Mutation trials on a minibinder against a Sphingomonadales urease

The target was a protein annotated as a Sphingomonadales urease, possibly a single domain of it.

Target sequence: MILPILLLASEPTIDCANAMTQTDMNVCSYRDFQSADRAMNEAWGKAAAAAKAADRQGPGGNFNRLLDAQRKWLAYRDAQCFAENGPREESGTIWPLQQNGCLKELTEARTKQLRAVVETGER

Starting minibinder, 66 residues: MTATEKLIEKVEDFLESPEESEDPEDEAVTLLMKLKRAKGKLDIPDATEEDYERVEELIDAVEEIL

Computed backbone of the complex, before any changes:
Amino acid sequence: MILPILLLASEPTIDCANAMTQTDMNVCSYRDFQSADRAMNEAWGKAAAAAKAADRQGPGGNFNRLLDAQRKWLAYRDAQCFAENGPREESGTIWPLQQNGCLKELTEARTKQLRAVVETGER
Amino acid sequence: MTATEKLIEKVEDFLESPEESEDPEDEAVTLLMKLKRAKGKLDIPDATEEDYERVEELIDAVEEIL
């Protein structure tokens, strides 16, 4: 039994705390964006439910305004990250890391905004 | 089926009959967020081009409902 440990580790357990290759850093940045996006989806669900509940108690329009804001924010996120990082095909192998970082940061900021909508309505 | 293939099927079912959803606009935004997340895999070498072309078509179709 003389196989080196490196051969046994060739199929990846990526330790994102210690990602060292560009490929591993790119995968880890996507996982970070994915996690941020899931948190935003959860915050959206709560904000949307709160807006619908407010609409049942009054004249309405809260959900429709929030929905329009979310739709426009999604388009803004993509446009901003395209402005910062440009197209994939004009970029080097670091591009996924930079793109996912931009998407993550904007998505985390949006999650805070959506949570604040719920908190303000609760007051 | 992969998570992406399950998402595609769910979006296709929604697009065939959006009126059957309790709240089509909320479902559309939720599916749009999930599709845009899945599209991020285009930039990782393991994704098939056919899957991500389909995801882009579905993003466009969902956006037209909104």

The site was a helical surface where target Y30, W44, L67 and L74 lay among the charged D37, K52 and D78. The binder met it mainly through helix 2. Nothing here was measured; every structure and outcome is a computed prediction.

Trial 1. V29L/K41H changed two helix 2 residues: V29 had touched target W44 and L67, and K41 target Y30. The pair produced tighter predicted binding than the starting design and became the current lead. L29 additionally reached target Q70 and R71, while H41 added a backbone hydrogen bond with target Y30, though binder D43 left target W95. Fuller packing by leucine may have helped, but neither mutation was tested alone.

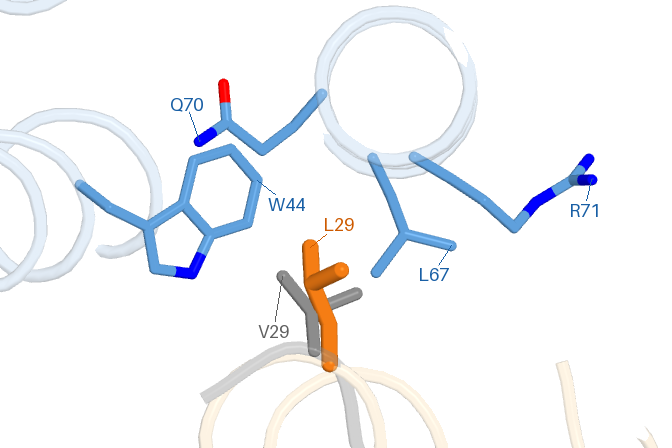
V29L beside target W44, L67, Q70 and R71, with the old side chain gray, the new one orange and target residues blue. Dashes in these pictures mark polar contacts in a single prediction; the text counts only contacts that most of the models share.

Trial 2. In L32K/K36D/H41L, binder L32 and K36 had rested on target L74, K36 had formed a salt bridge with target D78, and H41 had contacted target Y30. Predicted affinity declined sharply relative to the current lead. No reliable complex emerged, perhaps because D36 would face a like charge and K32 a hydrophobic patch.

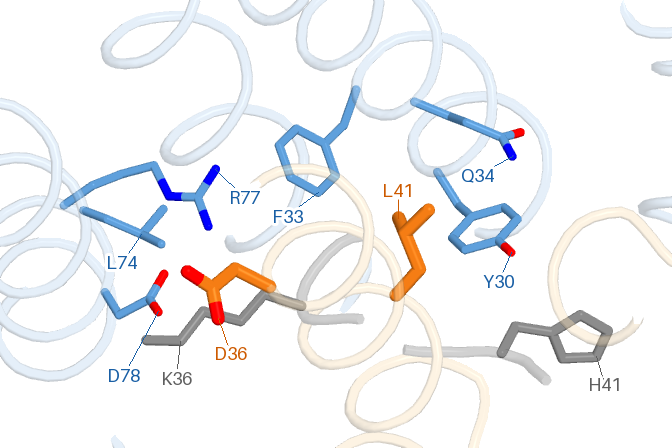
K36D and H41L with target Y30, L74 and D78.

Trial 3. H41Y/D43S/A61E altered the histidine on target Y30 and two residues without steady contacts, D43 in helix 2 and A61 in helix 3. With these in place, the binder was predicted to bind far more loosely. It could not be placed with confidence, and the earlier contacts did not explain why.

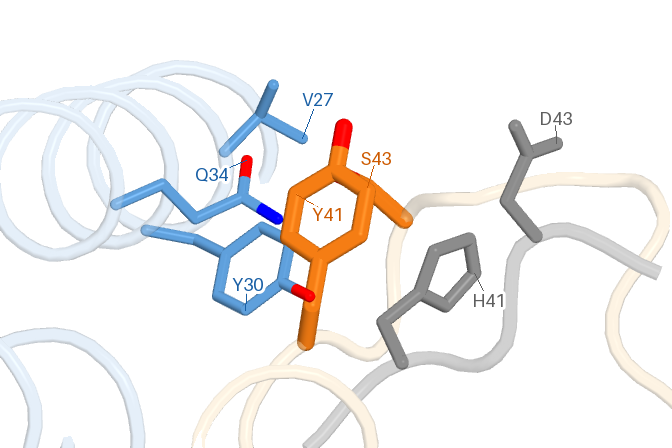
H41Y and D43S, laid onto the earlier pose, near target V27, Y30 and Q34.

Trial 4. D23W/M33L/R37Q replaced loop residue D23, paired with target K52; M33, packed against target M40, N41, W44, Q70 and L74; and R37, paired with target D37. For this binder, the set greatly hindered modelled binding. No dependable pose remained, plausibly because salt bridges were removed while a well-enclosed side chain changed shape.

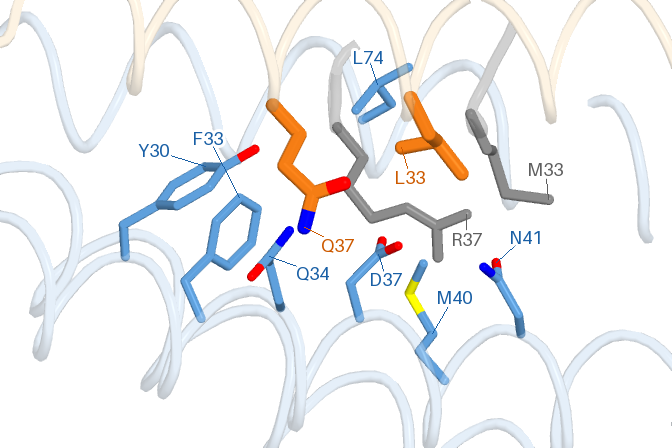
M33L and R37Q among target D37, M40, N41 and L74.

Trial 5. M33Y/K36F/R37N exchanged the methionine beside target W44 and the basic partners of target D78 and D37. The result was much weaker predicted binding. In a different pose, Y33 met target W95, Q99 and L103, F36 lay against target Y30, F33, Q34 and D37, and N37 grazed target R77 and D78. The original residues had probably helped hold helix 2 in register.

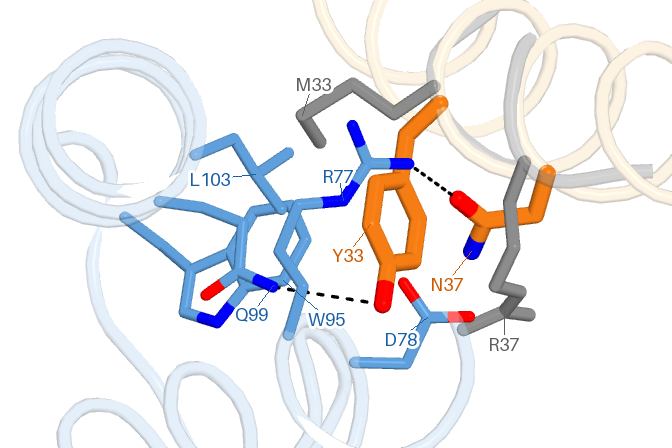
M33Y and R37N, with the old binder laid onto the new pose, near target R77, D78, W95 and Q99.

Trial 6. R37M/H41W/L66F changed the residues facing target D37, Y30 and R71, respectively. The variant's computed affinity declined. M37 packed along target Y30, F33, Q34 and D37, W41 reached target L6, V27 and Y30, and F66 stayed on target R71. The added packing apparently did not repay the lost salt bridge, although binder M33 also lost target N41.

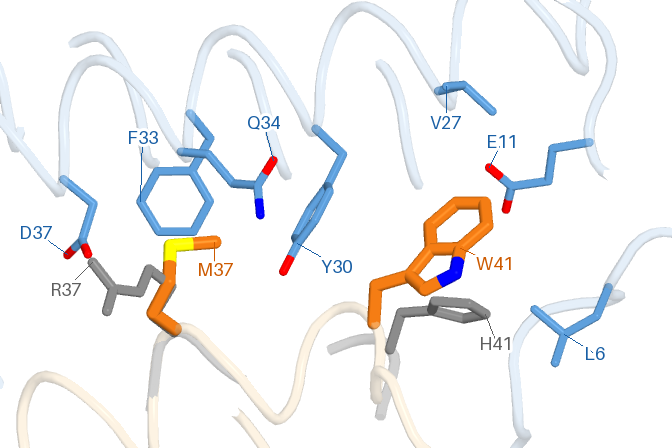
R37M and H41W with target L6, V27, Y30, F33 and D37.

Trial 7. D23L/M33A/R37N neutralized the partners of target K52 and D37 and shortened the methionine lying against target M40 and W44. So changed, the binder was expected to hold the target far more loosely. Its position was uncertain. Alanine probably left the methionine's space unfilled, though the charge changes could also have mattered.

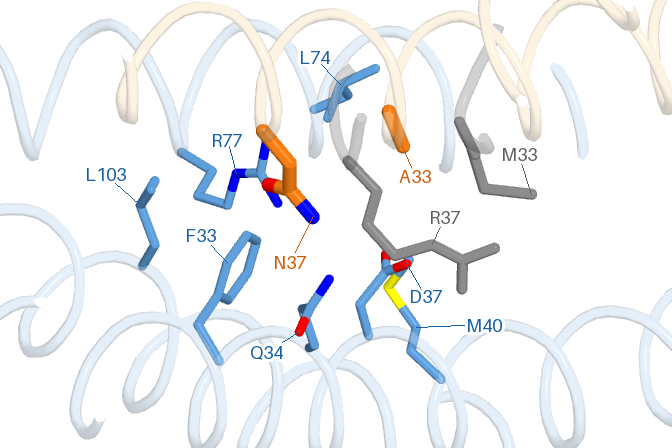
R37N and M33A near target F33, D37, M40 and L74.

Trial 8. L29H/L66F replaced L29, which had touched target W44, L67, Q70 and R71, and the terminal L66, also on target R71. The pair strongly hindered predicted binding, and no trustworthy pose was found. Since F66 had been compatible with docking in trial 6, the polar histidine on a largely hydrophobic patch was the likelier cause.

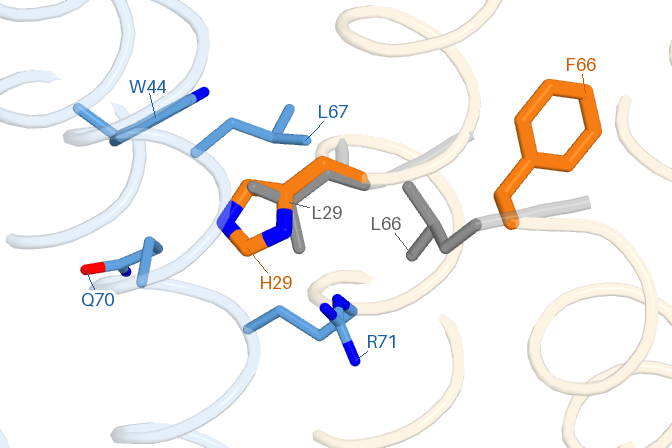
L29H and L66F, laid onto the earlier pose, with target W44, L67 and R71.

Trial 9. In D26L/K36R/G40K, binder D26 had hydrogen-bonded to target W44, paired with target K52 and touched target F63; K36 had paired with target D78; and G40 had brushed target Y30. Together they produced far weaker modelled binding. The complex was unresolved, leaving the cause open; the lysine may have suited its aromatic surroundings poorly.

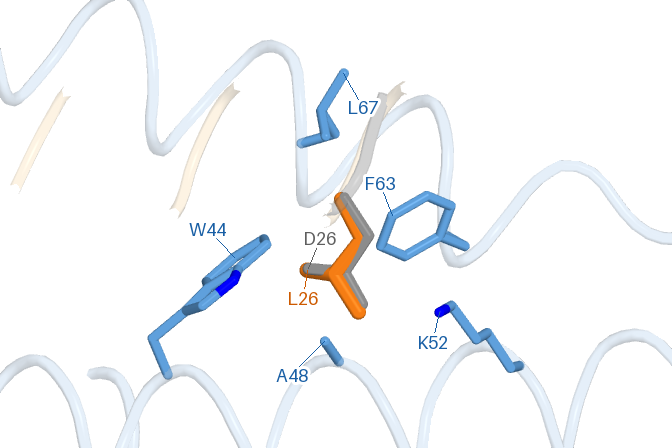
D26L, laid onto the earlier pose, beside target W44, K52 and F63.

Trial 10. K36A alone trimmed the lysine that had lain across target L74 and paired with target D78. Predicted affinity declined. The binder shifted to another pose, where A36 only skimmed target Y30. This suggested that lysine helped locate the helix, through both its aliphatic stem and its charged tip.

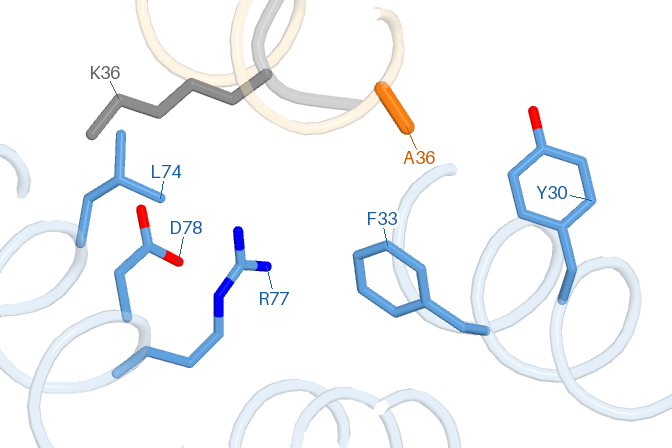
K36A with target Y30, L74 and D78.

Trial 11. M33T alone replaced the methionine nestled among target M40, N41, W44, Q70 and L74. With threonine there, the binder was predicted to bind much more loosely. T33 hydrogen-bonded to target N41 but packed only against target L74, and binder H41 lost its backbone hydrogen bond. A short polar side chain seemingly could not replace methionine's long hydrophobic reach.

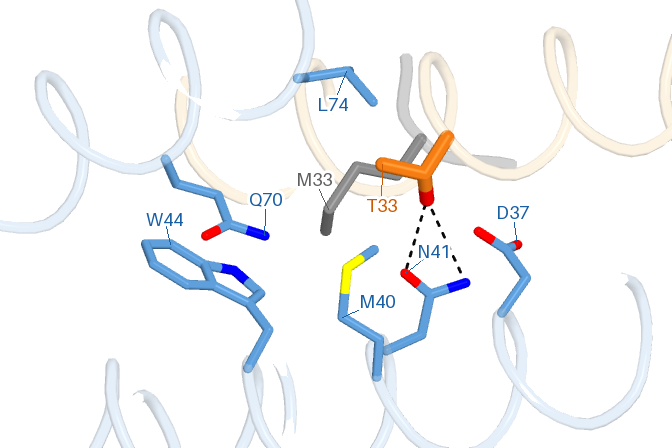
M33T among target M40, N41, W44, Q70 and L74.

Trial 12. L29S/K36L changed the leucine on target W44 and L67 and the lysine on target L74 and D78. For this binder, the pair severely hindered computed binding. No convincing arrangement emerged. Losing lysine had already been costly in trial 10, and serine probably gave up hydrophobic packing as well.

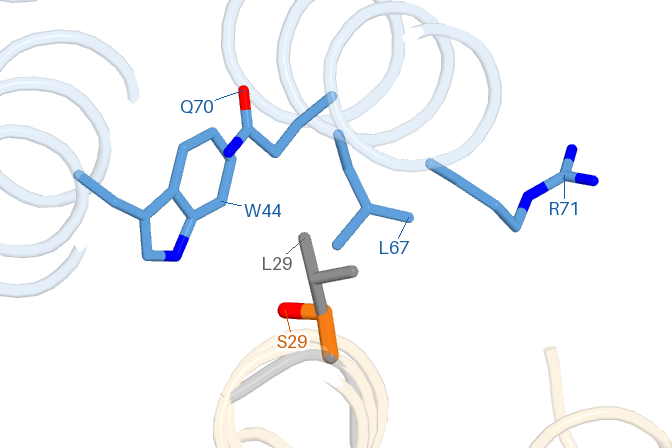
L29S, laid onto the earlier pose, with target W44, L67, Q70 and R71.

Trial 13. L29Q/T30I/K36R altered the same two positions plus T30, which had lightly touched target W44. The combination produced much weaker predicted binding, with no settled pose. Glutamine may have been too polar for position 29. Arginine kept the charge at 36, but its own effect could not be separated.

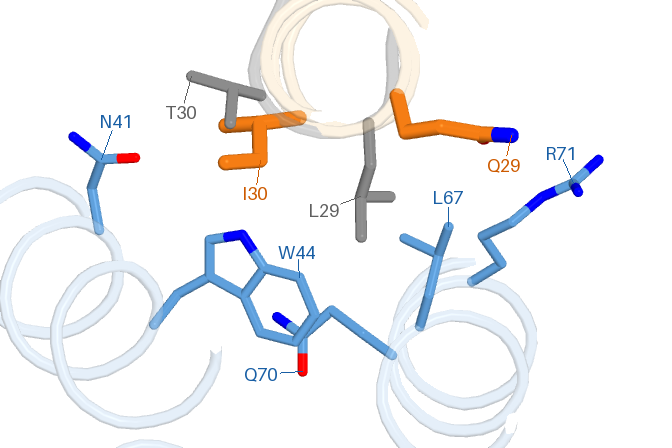
L29Q and T30I near target N41, W44, L67 and R71.

Trial 14. D26V/L29Y replaced the aspartate contacting target W44, K52 and F63 and the leucine a helical turn away, on target W44 and L67. Modelled affinity fell steeply, and the binder could not be reliably docked. Tyrosine may have been too bulky at 29, and valine tends to disfavor helices.

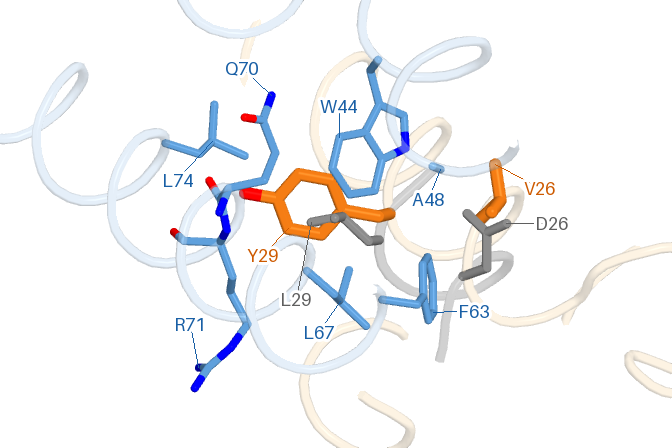
L29Y and D26V with target W44, F63, L67 and R71.

Trial 15. G40M added a side chain late in helix 2, where glycine had only grazed target Y30. With methionine there, the binder was predicted to bind more tightly, and this variant became the current lead. Binder M40 packed against target Y30, F33, W95, Q99 and L103. Binder R37 gained target F33, while H41 lost its backbone hydrogen bond. Filling a vacant, largely hydrophobic pocket was the likely benefit.

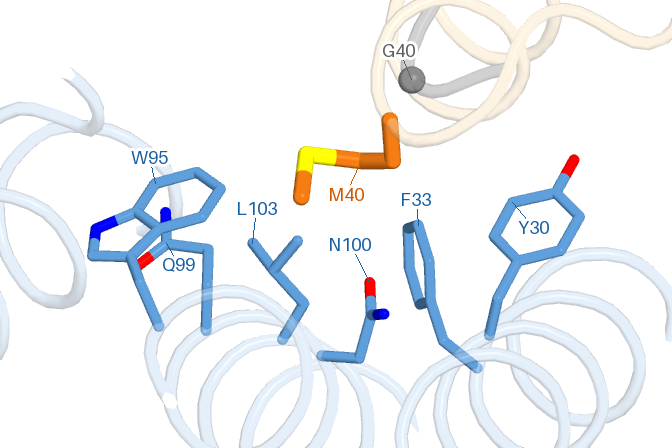
G40M among target Y30, F33, W95, Q99 and L103.

Trial 16. D26Y/D43S/P45V changed the aspartate on target W44, K52 and F63, along with D43 and loop residue P45, neither in steady contact. The set greatly helped predicted binding and became the current lead. Y26 packed against target W44, A48 and F63, S43 met target P96, and V45 made no steady contact. Binder T30 and R37 gained hydrogen bonds to target W44 and Y30, respectively, and binder I44 reached target N26. Aromatic packing may have outweighed the lost salt bridge, but no single mutation could be credited.

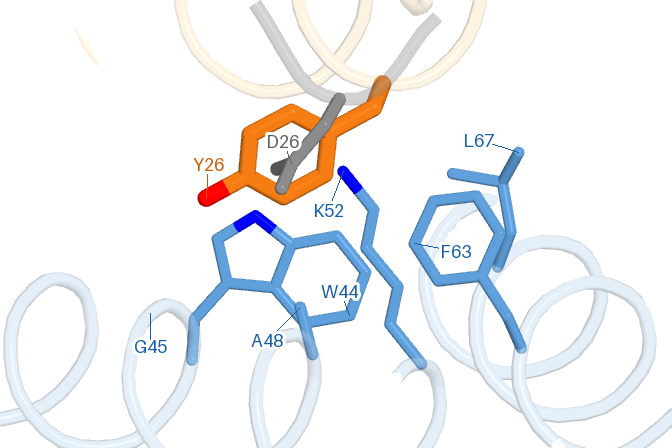
D26Y beside target W44, A48, K52 and F63.

The best design overall came from trial 16. It carried D26Y/V29L/G40M/K41H/D43S/P45V, had a confidently modelled interface, and was predicted to bind far better than the start.

Final sequence: MTATEKLIEKVEDFLESPEESEDPEYEALTLLMKLKRAKMHLSIVDATEEDYERVEELIDAVEEIL

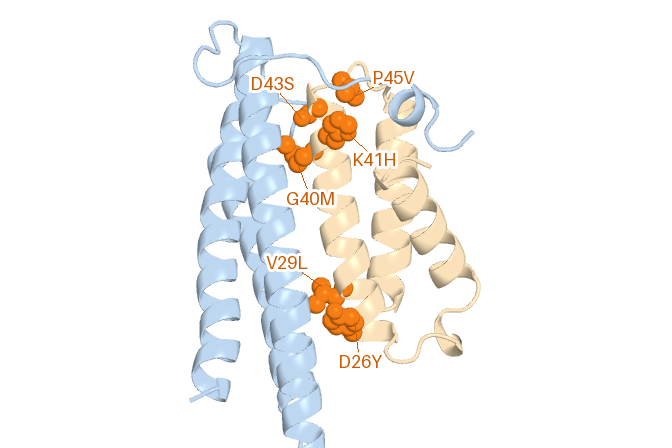
The whole final complex, with the target pale blue, the binder pale orange and side chains that differ from the start as orange spheres.

The predictions favored a helix covering two hydrophobic regions of this target. Around target W44, L67 and L74, they favored a medium aliphatic residue at binder position 29 and a long, flexible methionine at 33, flanked in the best design by Y26 and L32. Around target Y30, F33 and W95, they favored methionine over glycine at binder position 40, with H41, S43 and I44 packing nearby. Between these regions, binder K36 and R37 supplied positive charges for target D78 and D37. The evidence was firmest for positions 33, 36 and 40, each changed alone.

The predictions disfavored shortening binder M33 or K36. Less certainly, because those mutations came in groups, they also disfavored polar or bulky aromatic residues at 29 and neutral residues at 37. Added hydrophobic bulk was favored only in designs that kept that central methionine and both basic residues.